Researcher: The target is PurS, a subunit of phosphoribosylformylglycinamidine synthase from Synechocystis sp., with this sequence: MADSPVRPSMSHSYHCRIYVTLRPSVLDPAGTAVQSGLQQLGYDGVSQVRIGKYIELTLEAPDEATASQQLDTMCDQLLANTVIENYCFEITALEGAVTP

The starting binder is an antibody Fv: VH: EVQLVESGGGLVQPGGSLRLSCAASGFTFILYTMNWVRQAPGKGLEWVGEIKTKARGYTTHYAESVKGRFTISRDDSKNSLYLQMNSLKTEDTAVYYCAREINPHIRRLPPSEAEGPWGQGTTVTVSS VL: DIVMTQTPLSLSVTPGQPASISCKSSQSLEFFPGRYLLNWVLQKPGQSPQRLIYEASNRASGVPDRFSGSGSGTDFTLKISRVEAEDVGVYYCMQYLELMTFGQGTKLEIK

Backbone model:
């Protein structure tokens, strides 16, 4: 009664799409292997194949700004190797999921 | 309505110090790298330095001409950017602007966050 | 540092005529496929700078559609399809891929 039990703030679910690519100057051996395979299949006009990662996750946060900040931190800490990769992301609020 | 309001400029003697402030509103300040840019009388725009977001550890970088004399800081709880200027030189005389850098990690910026908010600037005059 | 070079440095245009400003960078400004970290900024006489174009080709809010940006890699262009008296000022290209650097500026005048 005089204590203040922590009530969870309103939390929203966010669907996050993260796109990770190698920096343009970084060699991509997997891309080179795919290019060679496509050329052996007869697609001789293919060049400069680059392979990246697409990551999806769901993130709980009180608002989109906090979700974006947390996602950016997660990308910098783990989801991308920022020495050799760049990333960008999209965040979409999931409909109807507001439960205190 | 994105707004950036610089303040703290004035007249100061060489070797003196001055602290500039920039109050930000109308956008999500915590998501953006912030920059100081200056313009000497009759000259073009010159980058002074940056401070990155919390996600990047608030790392700072400076133009060589100000390195060691200027310090950039931010207070995300007040939506504010600061420039501490020490050991001022006459060549530091300029209008100082704060500027928001577009966040390249956001794939699709809403048009309102892509607006070009430069403040009105604050004038620093270093003269003996 | 990435060096930004603008041409021309000065431009005198009859109202209603087109204008074109070139900006070249010393290295590619591509951050992500198809995304170039290149902005165009206008400083009208006696005013602070304002963003016109972001990420090479996107008009900022409130910028008339007579302004357009294009280019890729290291070569970028700002075009004004029909110059009006209110367009006078100094146009800067700037990059923010590695720190931030500006072109020398292009002064646009009405003749």
């Amino acid at each position: 009664m005089a204590d203040s039990p922590v009530r969870p703030s309103m939390s929203h679910s966010y669907h996050c799409r993260i796109y990770v690519t190698l920096r343009p100057s970084v060699l991509d051996p997997a891309g080179t292997a795919v290019q060679s395979g496509l050329q052996q299949l007869g697609y001789d006009g293919v060049s400069q194949v680059r392979i990246g990662k697409y990551i999806e996750l769901t993130l709980e946060a009180p608002d989109e700004a906090t979700a974006s900040q947390q996602l950016d931190t997660m990308c910098d800490q783990l989801l991308a190797n920022t020495v050799i990769e760049n990333y960008c992301f999209e965040i979409t609020a999931l409909e109807g999921a507001v439960t205190p | 309505e994105v707004q950036l309001v610089e303040s703290g400029g004035g007249l100061v003697q060489p070797g003196g110090s001055l602290r500039l402030s920039c109050a930000a509103s109308g956008f999500t300040f915590i998501l953006y790298t912030m920059n100081w840019v200056r313009q000497a009388p009759g000259k073009g725009l010159e980058w002074v330095g940056e401070i990155k977001t919390k996600a990047r550890g608030y790392t700072t970088h400076y133009a060589e001409s100000v390195k060691g004399r200027f310090t950039i800081s931010r207070d995300d709880s007040k939506n504010s950017l600061y420039l501490q200027m020490n050991s001022l030189k006459t060549e530091d005389t300029a209008v100082y602007y704060c500027a928001r850098e577009i966040n390249p990690h956001i794939r699709r910026l809403p048009p309102s966050e892509a607006e070009g908010p430069w403040g009105q600037g604050t004038t620093v005059t270093v003269s003996s | 540092d990435i060096v930004m070079t603008q041409t021309p440095l000065s431009l005198s245009v009859t109202p209603g005529q087109p204008a074109s400003i070139s900006c070249k960078s010393s290295q590619s400004l591509e951050f992500f496929p198809g995304r170039y970290l290149l902005n165009w900024v206008l400083q009208k006489p006696g005013q602070s700078p304002q963003r016109l174009i972001y990420e090479a080709s996107n008009r900022a809010s409130g910028v008339p559609d007579r302004f357009s940006g294009s280019g890729s890699g290291t070569d970028f262009t700002l075009k004004i399809s029909r110059v009006e008296a209110e367009d006078v000022g100094v146009y800067y290209c700037m990059q923010y891929l590695e720190l931030m650097t500006f072109g020398q500026g292009t002064k646009l005048e009405i003749k």

How does it sit on the target?

Modeller: Every structure and binding outcome here is a computational prediction, not a measurement. Numbering is sequential along each chain; binder residues carry VH or VL, and unprefixed residues are the target's.

Against the target's helix, VH T28 meets A65, VH L31 covers S68 and Q69, VH K54 touches Q69, and VH A55 rests on D72 and T73. VH R56 forms salt bridges with D72 and D76 and a hydrogen bond to Y87.

Along the target's strands, VH H105 and VH R107 of CDR-H3 pair backbone to backbone with F89, while VH R107 and VH R108 form salt bridges with E90. From CDR-L1, VH F31's light-chain neighbours complete the site: VL F31 meets N86, VL F32 spans Y19, T21 and N86 through C88, and VL P33 touches T21.

Researcher: What's the verdict on VL R35I?

Modeller: Neutral, with predicted binding about unchanged. This CDR-L1 arginine only grazes C88, and isoleucine makes no lasting contact. Elsewhere, VH R107 trades Y19 for F89, among other small shifts. The starting design remains the parent sequence, on which the next variant is built.

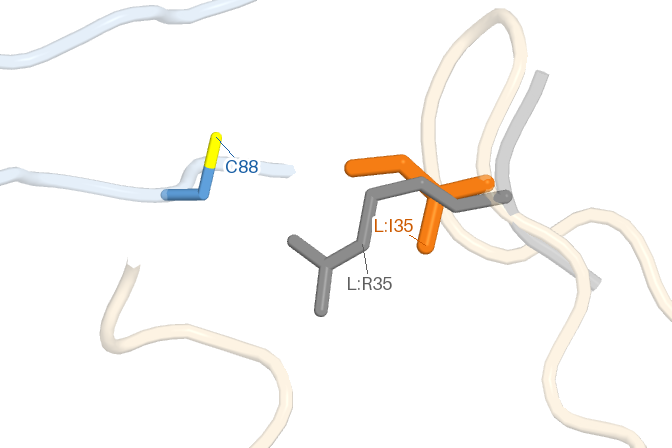
VL R35I near target C88, with the old side chain in gray, the new one in orange and the target in blue. Throughout, dashed lines are the polar contacts of just the one model drawn; some don't hold up in repeat predictions, and the text doesn't count them.

Researcher: Does VH I30F favour binding or disfavour it?

Modeller: Neither, the predictions suggest. In CDR-H1, isoleucine hardly reaches A65 and Q69, whereas the larger phenylalanine lies against both. VH L31 gains contact with A65 as VH T28 loses it, so packing may simply be redistributed. The edit is not kept.

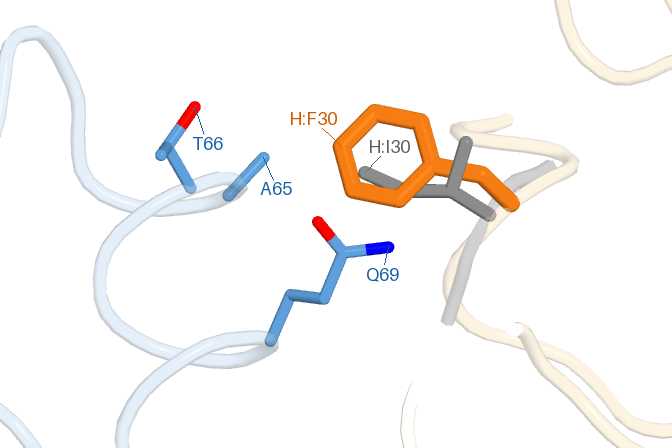
VH I30F beside target A65, T66 and Q69.

Researcher: Is it true that VH R56N would leave binding unaffected?

Modeller: Yes, essentially unaffected as modelled. This CDR-H2 position gives up its salt bridges with D72 and D76, but asparagine hydrogen-bonds to D72 and Y87, which may compensate. The parent sequence keeps arginine.

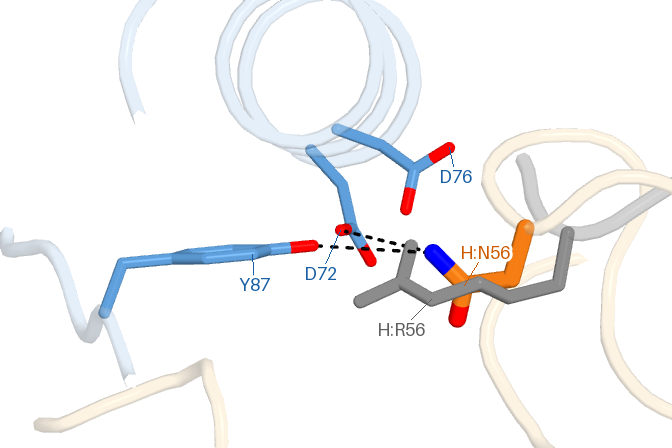
VH R56N with target D72, D76 and Y87.

Researcher: Would the binder bind better or worse after VH R56M + VH R107W + VL F31T?

Modeller: Far worse, by prediction. The original residues hold the helix aspartates, the strand around F89 and E90, and N86, respectively. The variant cannot be placed reliably on the target, so its contacts are unknown and no single edit can be blamed. It is dropped.

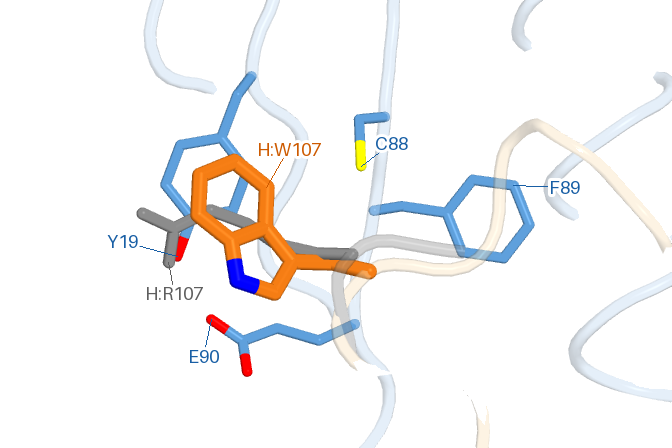
VH R107W with target Y19, C88, F89 and E90.

Researcher: Could you say whether VL F32M is a favourable change?

Modeller: Yes, slightly favourable for predicted binding. Methionine covers the same patch as phenylalanine: Y19, T21, N86, Y87 and C88. Its flexible chain may fit more comfortably, though the contacts do not explain the gain. This becomes the parent sequence.

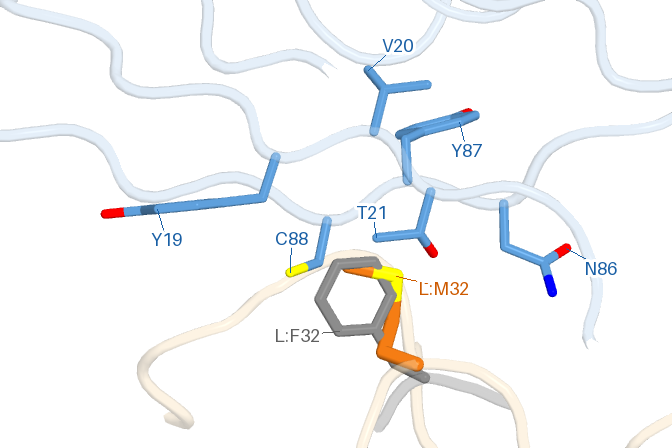
VL F32M against target Y19, T21 and N86 through C88.

Researcher: Could VH I30F + VH A55T cost the binder some of its grip?

Modeller: No, the modelled grip tightens, and both edits are carried forward. Phenylalanine again settles against A65 and Q69. Threonine keeps alanine's contacts with D72 and T73 and adds a hydrogen bond to T73. VH I30F alone is neutral on the starting design, which suggests a role for threonine or the combination, but threonine's effect is not isolated.

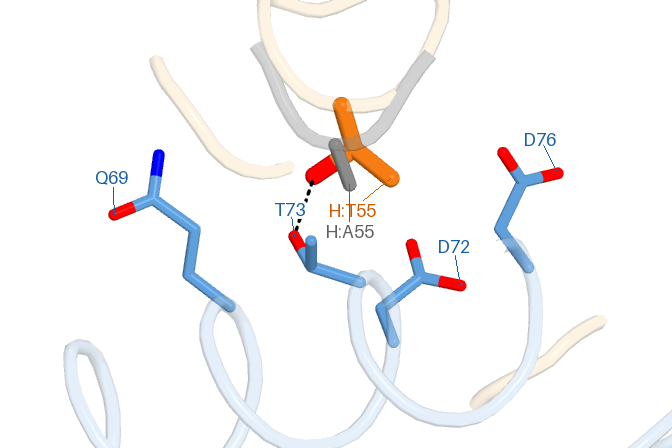
VH A55T beside target Q69, D72, T73 and D76.

Researcher: What's the verdict on VH R108N?

Modeller: Neutral; computed binding is much the same. In the current parent sequence, this CDR-H3 arginine only brushes E90. The shorter asparagine lies against E90 and hydrogen-bonds to the backbone of I91, yet the closer contact brings no clear benefit. Arginine stays.

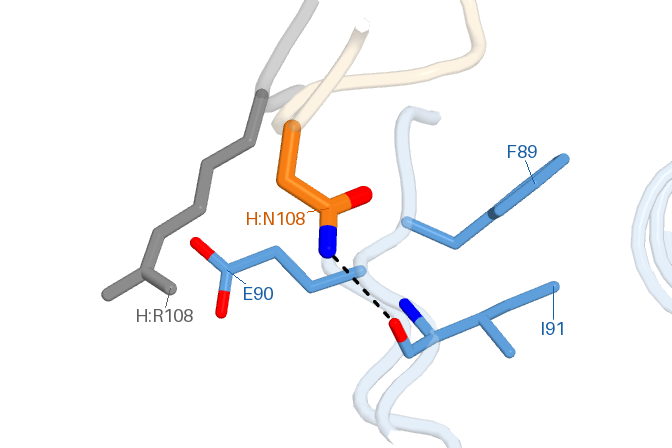
VH R108N with target F89, E90 and I91.

Researcher: Does VH T55V favour binding or disfavour it?

Modeller: Neither, it seems from the prediction. Valine has threonine's branched shape without the hydroxyl, so it still touches D72 and T73 but loses the hydrogen bond. That suggests the bond contributes little and shape may matter more. The parent sequence keeps threonine.

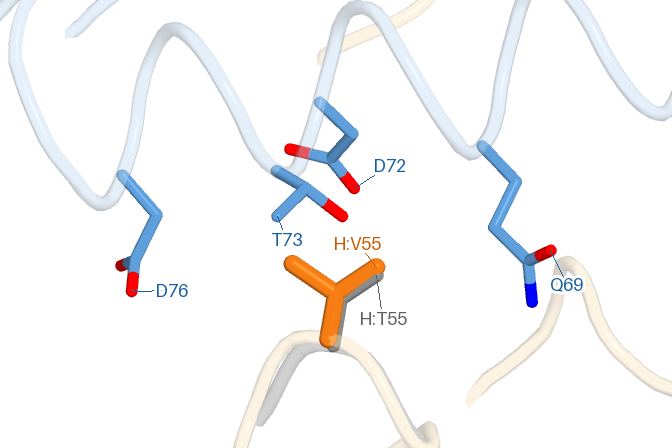
VH T55V beside target D72 and T73.

Researcher: Is it true that VH Y32D + VH R108N + VL E98D would leave binding unaffected?

Modeller: No, binding is predicted to rise, and all three edits join the parent sequence. Asparagine again meets E90 and the I91 backbone. Neither VH position 32, in CDR-H1, nor VL position 98, in CDR-L3, touches the target consistently before or after. Elsewhere, VH N103 gains a hydrogen bond to D72, so an indirect effect on the loops is plausible, though no single edit can take the credit.

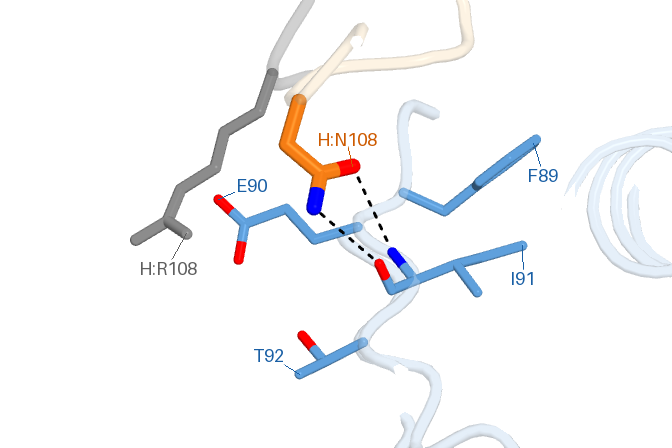
VH R108N along target F89, E90, I91 and T92.

Researcher: Would the binder bind better or worse after VH R56K + VL A60D?

Modeller: Neither; it is expected to be similar. Lysine keeps the salt bridge with D76 and the hydrogen bond to Y87 but lacks arginine's bridge to D72, which appears dispensable. VL position 60, in CDR-L2, stays off the target with either residue. Neither edit is kept.

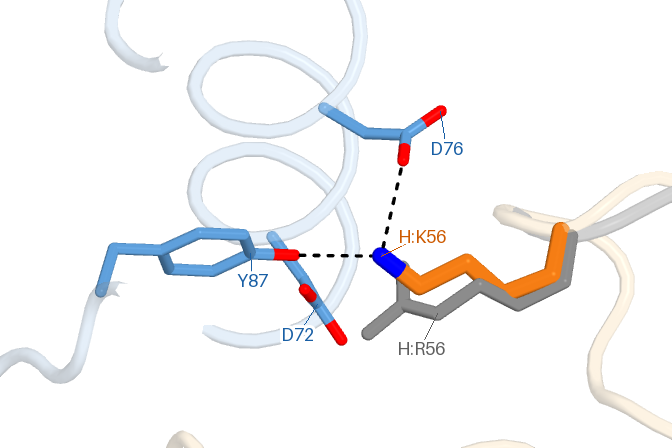
VH R56K with target D72, D76 and Y87.

Researcher: Could you say whether VH T28S is a favourable change?

Modeller: It is predicted to be neither favourable nor harmful. Without threonine's methyl group, this CDR-H1 residue only skims A65. VH L31 picks up contact there, perhaps making up the difference. The parent sequence is unchanged.

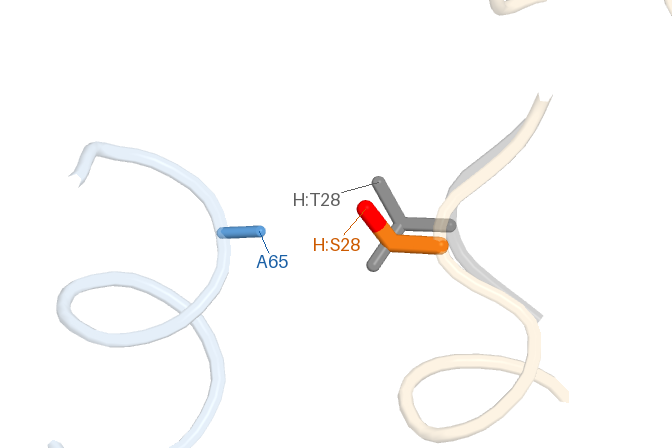
VH T28S next to target A65.

Researcher: Could VH F30N cost the binder some of its grip?

Modeller: No, the computed grip stays about as before. The ring's packing against A65 and Q69 gives way to a faint touch on Q69, so an aromatic side chain seems optional at this end of the helix. Phenylalanine stays.

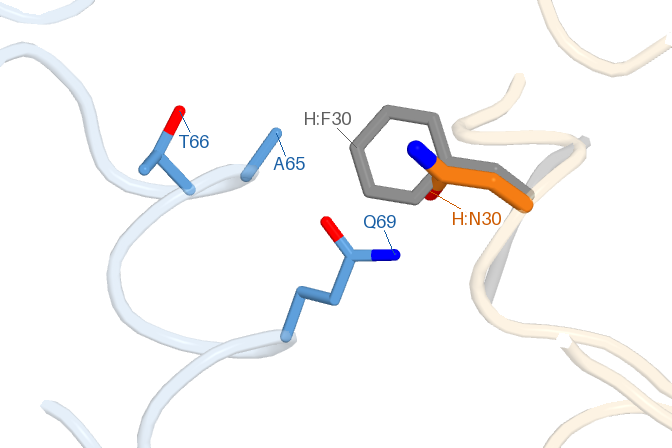
VH F30N beside target A65, T66 and Q69.

Researcher: What's the verdict on VL M32I?

Modeller: Unfavourable, with weaker predicted binding. Methionine reaches Y19, N86, Y87 and C88, while isoleucine retains only C88, and VH R107 also loses its salt bridge with E90. Both side chains are hydrophobic, so the likely problem is shape: isoleucine is shorter and branches close to the backbone. Methionine is retained.

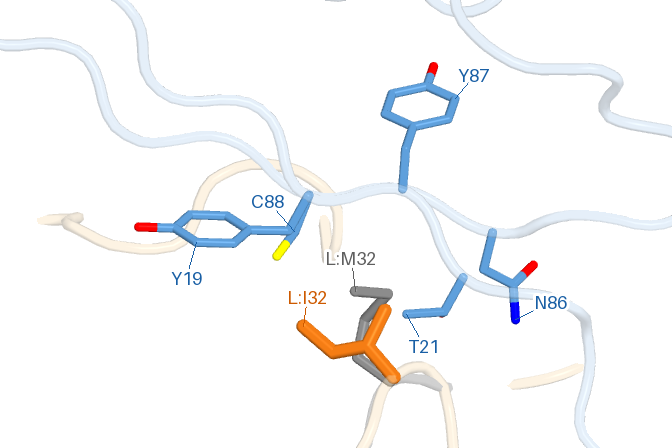
VL M32I with target Y19, T21 and N86 through C88.

Researcher: Does VH H105M + VL F31L favour binding or disfavour it?

Modeller: It strongly disfavours it in the predictions, and is dropped. Methionine preserves the backbone pairing with F89 and still touches Y87, but loses histidine's hydrogen bond to the Y87 backbone. The bond from VH N103 to D72 goes too. Leucine keeps phenylalanine's contacts with N86. The lost polar bonds are a plausible cause, but the two edits cannot be separated.

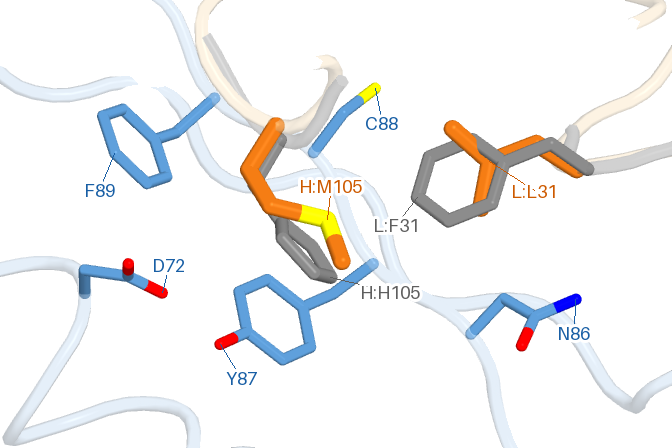
VH H105M + VL F31L with target D72 and N86 through F89.

Researcher: Is it true that VH K54Q + VH R56K + VL F31W would leave binding unaffected?

Modeller: No, modelled binding drops, so the parent sequence stands. Glutamine in CDR-H2 grazes Q69 just as the old lysine does, and tryptophan keeps the contacts with N86. VH K56 again lacks the bridge to D72, a loss tolerated in the earlier lysine variant. Tryptophan's bulk may be awkward, but the contacts offer no clear explanation.

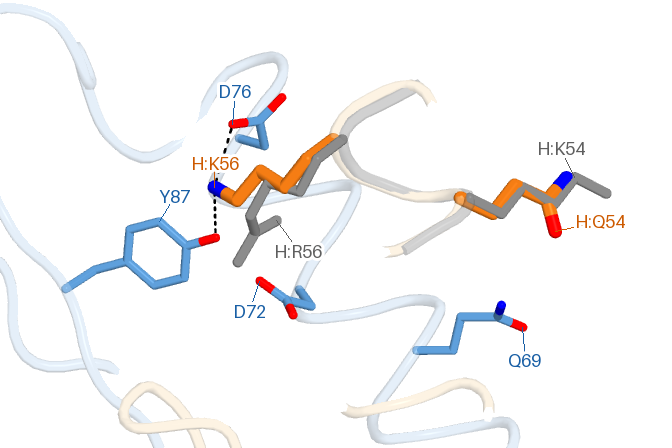
VH K54Q + VH R56K with target Q69, D72, D76 and Y87.

Researcher: Would the binder bind better or worse after VH R56V + VL F31T?

Modeller: Far worse, according to the prediction. Valine can make neither arginine's salt bridges nor its hydrogen bond to Y87, and scarcely reaches D76. Threonine keeps the backbone hydrogen bond to N86 but loses the ring's packing there. Thinning both sides of the interface at once may be what hurts. Neither edit is kept.

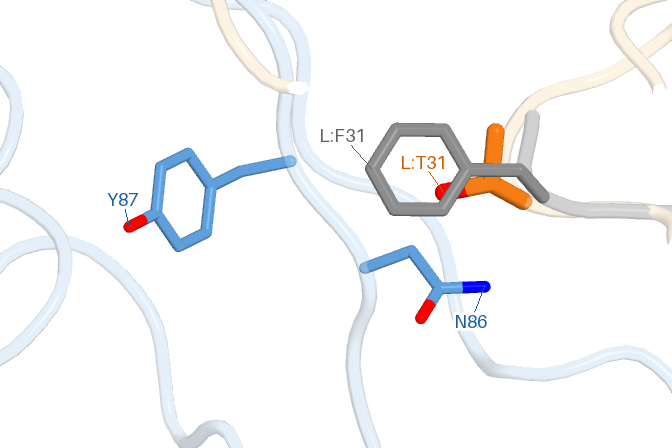
VL F31T beside target N86 and Y87.

Researcher: Could you say whether VL R35I is a favourable change on the current parent sequence?

Modeller: Yes, predicted binding improves, and the edit is carried forward. As before, arginine's glancing contact with C88 disappears and isoleucine adds none. VH H105 and VH R107 both gain packing against F89, while VH R107 lets go of E90 and VL F31 loses packing against N86. The benefit is probably indirect, perhaps in how CDR-H3 sits. The same edit is neutral on the starting design, so its value appears to depend on the surrounding sequence.

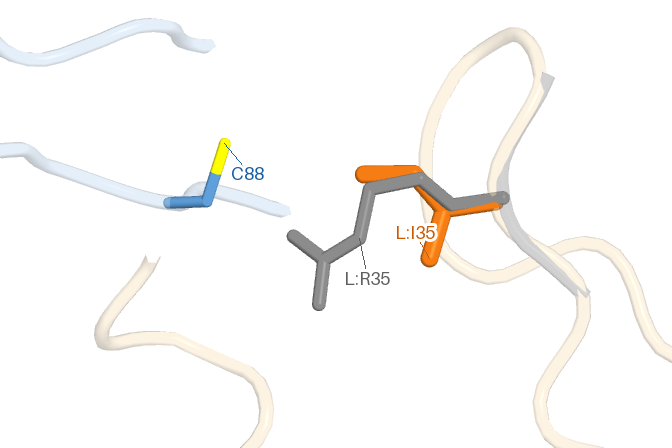
VL R35I near target C88.

Researcher: Could VH R56Y + VH R107Y + VL P33H cost the binder some of its grip?

Modeller: Yes, the predicted grip loosens greatly. VH Y56 hydrogen-bonds to D72 and Y87 but forms no salt bridges. VH Y107 keeps the backbone pairing with F89, while its packing moves from C88 and F89 to E90. VL H33 meets R50 in place of proline's partner, T21. VH H105 also loses packing against F89, and VH N108 its bond to I91, suggesting a disturbed fit along the strand. Blame cannot be apportioned, and the variant is dropped.

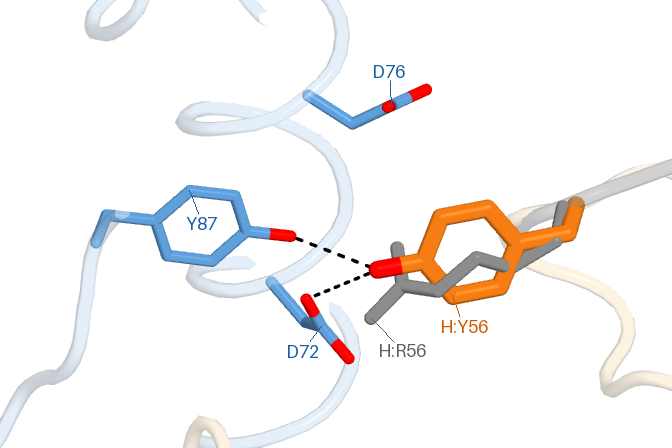
VH R56Y with target D72, D76 and Y87.

Researcher: What's the verdict on VL M32K?

Modeller: Unfavourable; binding is expected to weaken. Like methionine, lysine lies across Y19 and N86 through C88, and it adds hydrogen bonds to T21 and the Y19 backbone, although VL P33 loses T21. Those bonds may not repay the cost of drawing a charged group partly out of water. Methionine stays.

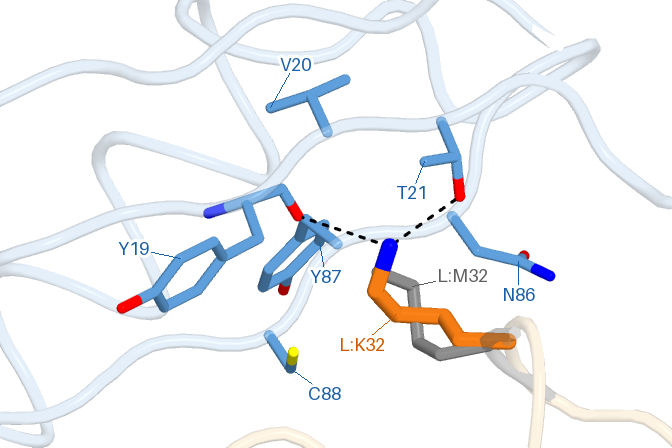
VL M32K against target Y19 through T21 and N86 through C88.

Researcher: Which design comes out best overall?

Modeller: The one carrying VH I30F + VH Y32D + VH A55T + VH R108N + VL F32M + VL R35I + VL E98D. It is predicted to bind far better than the starting design, with a confidently modelled interface. Its sequence is: VH: EVQLVESGGGLVQPGGSLRLSCAASGFTFFLDTMNWVRQAPGKGLEWVGEIKTKTRGYTTHYAESVKGRFTISRDDSKNSLYLQMNSLKTEDTAVYYCAREINPHIRNLPPSEAEGPWGQGTTVTVSS VL: DIVMTQTPLSLSVTPGQPASISCKSSQSLEFMPGIYLLNWVLQKPGQSPQRLIYEASNRASGVPDRFSGSGSGTDFTLKISRVEAEDVGVYYCMQYLDLMTFGQGTKLEIK

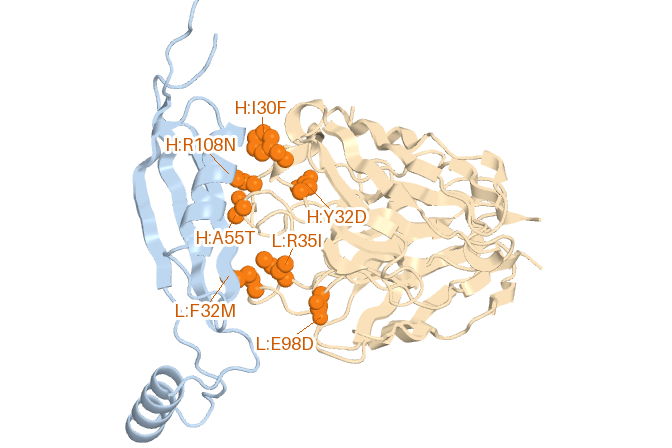
The whole final complex, with the target in pale blue, the binder in pale orange and side chains that differ from the start as orange spheres.

Researcher: What does this target want from a binder?

Modeller: The predictions favour a CDR-H3 laid along the target's strand, with VH H105 and VH R107 pairing with the F89 backbone and packing against that residue, the histidine bonding to the Y87 backbone, and VH N108 reaching I91. Beside it, they favour a long, flexible, uncharged side chain at VL position 32: methionine is slightly ahead of phenylalanine, while branched isoleucine and charged lysine fall behind methionine. At VL position 35, isoleucine is preferred to arginine once the other edits are present.

On the helix, they favour a residue at VH position 56 that can bond to an aspartate and Y87; arginine serves, and asparagine and lysine are tolerated. A small branched residue, threonine or valine, suits VH position 55, while VH positions 28 and 30 accept smaller side chains.

They disfavour combinations that make VH position 56 hydrophobic or replace VH H105, VH R107, VL F31 or VL P33. Those warnings all come from variants with several edits, so the cost of each edit alone remains uncertain.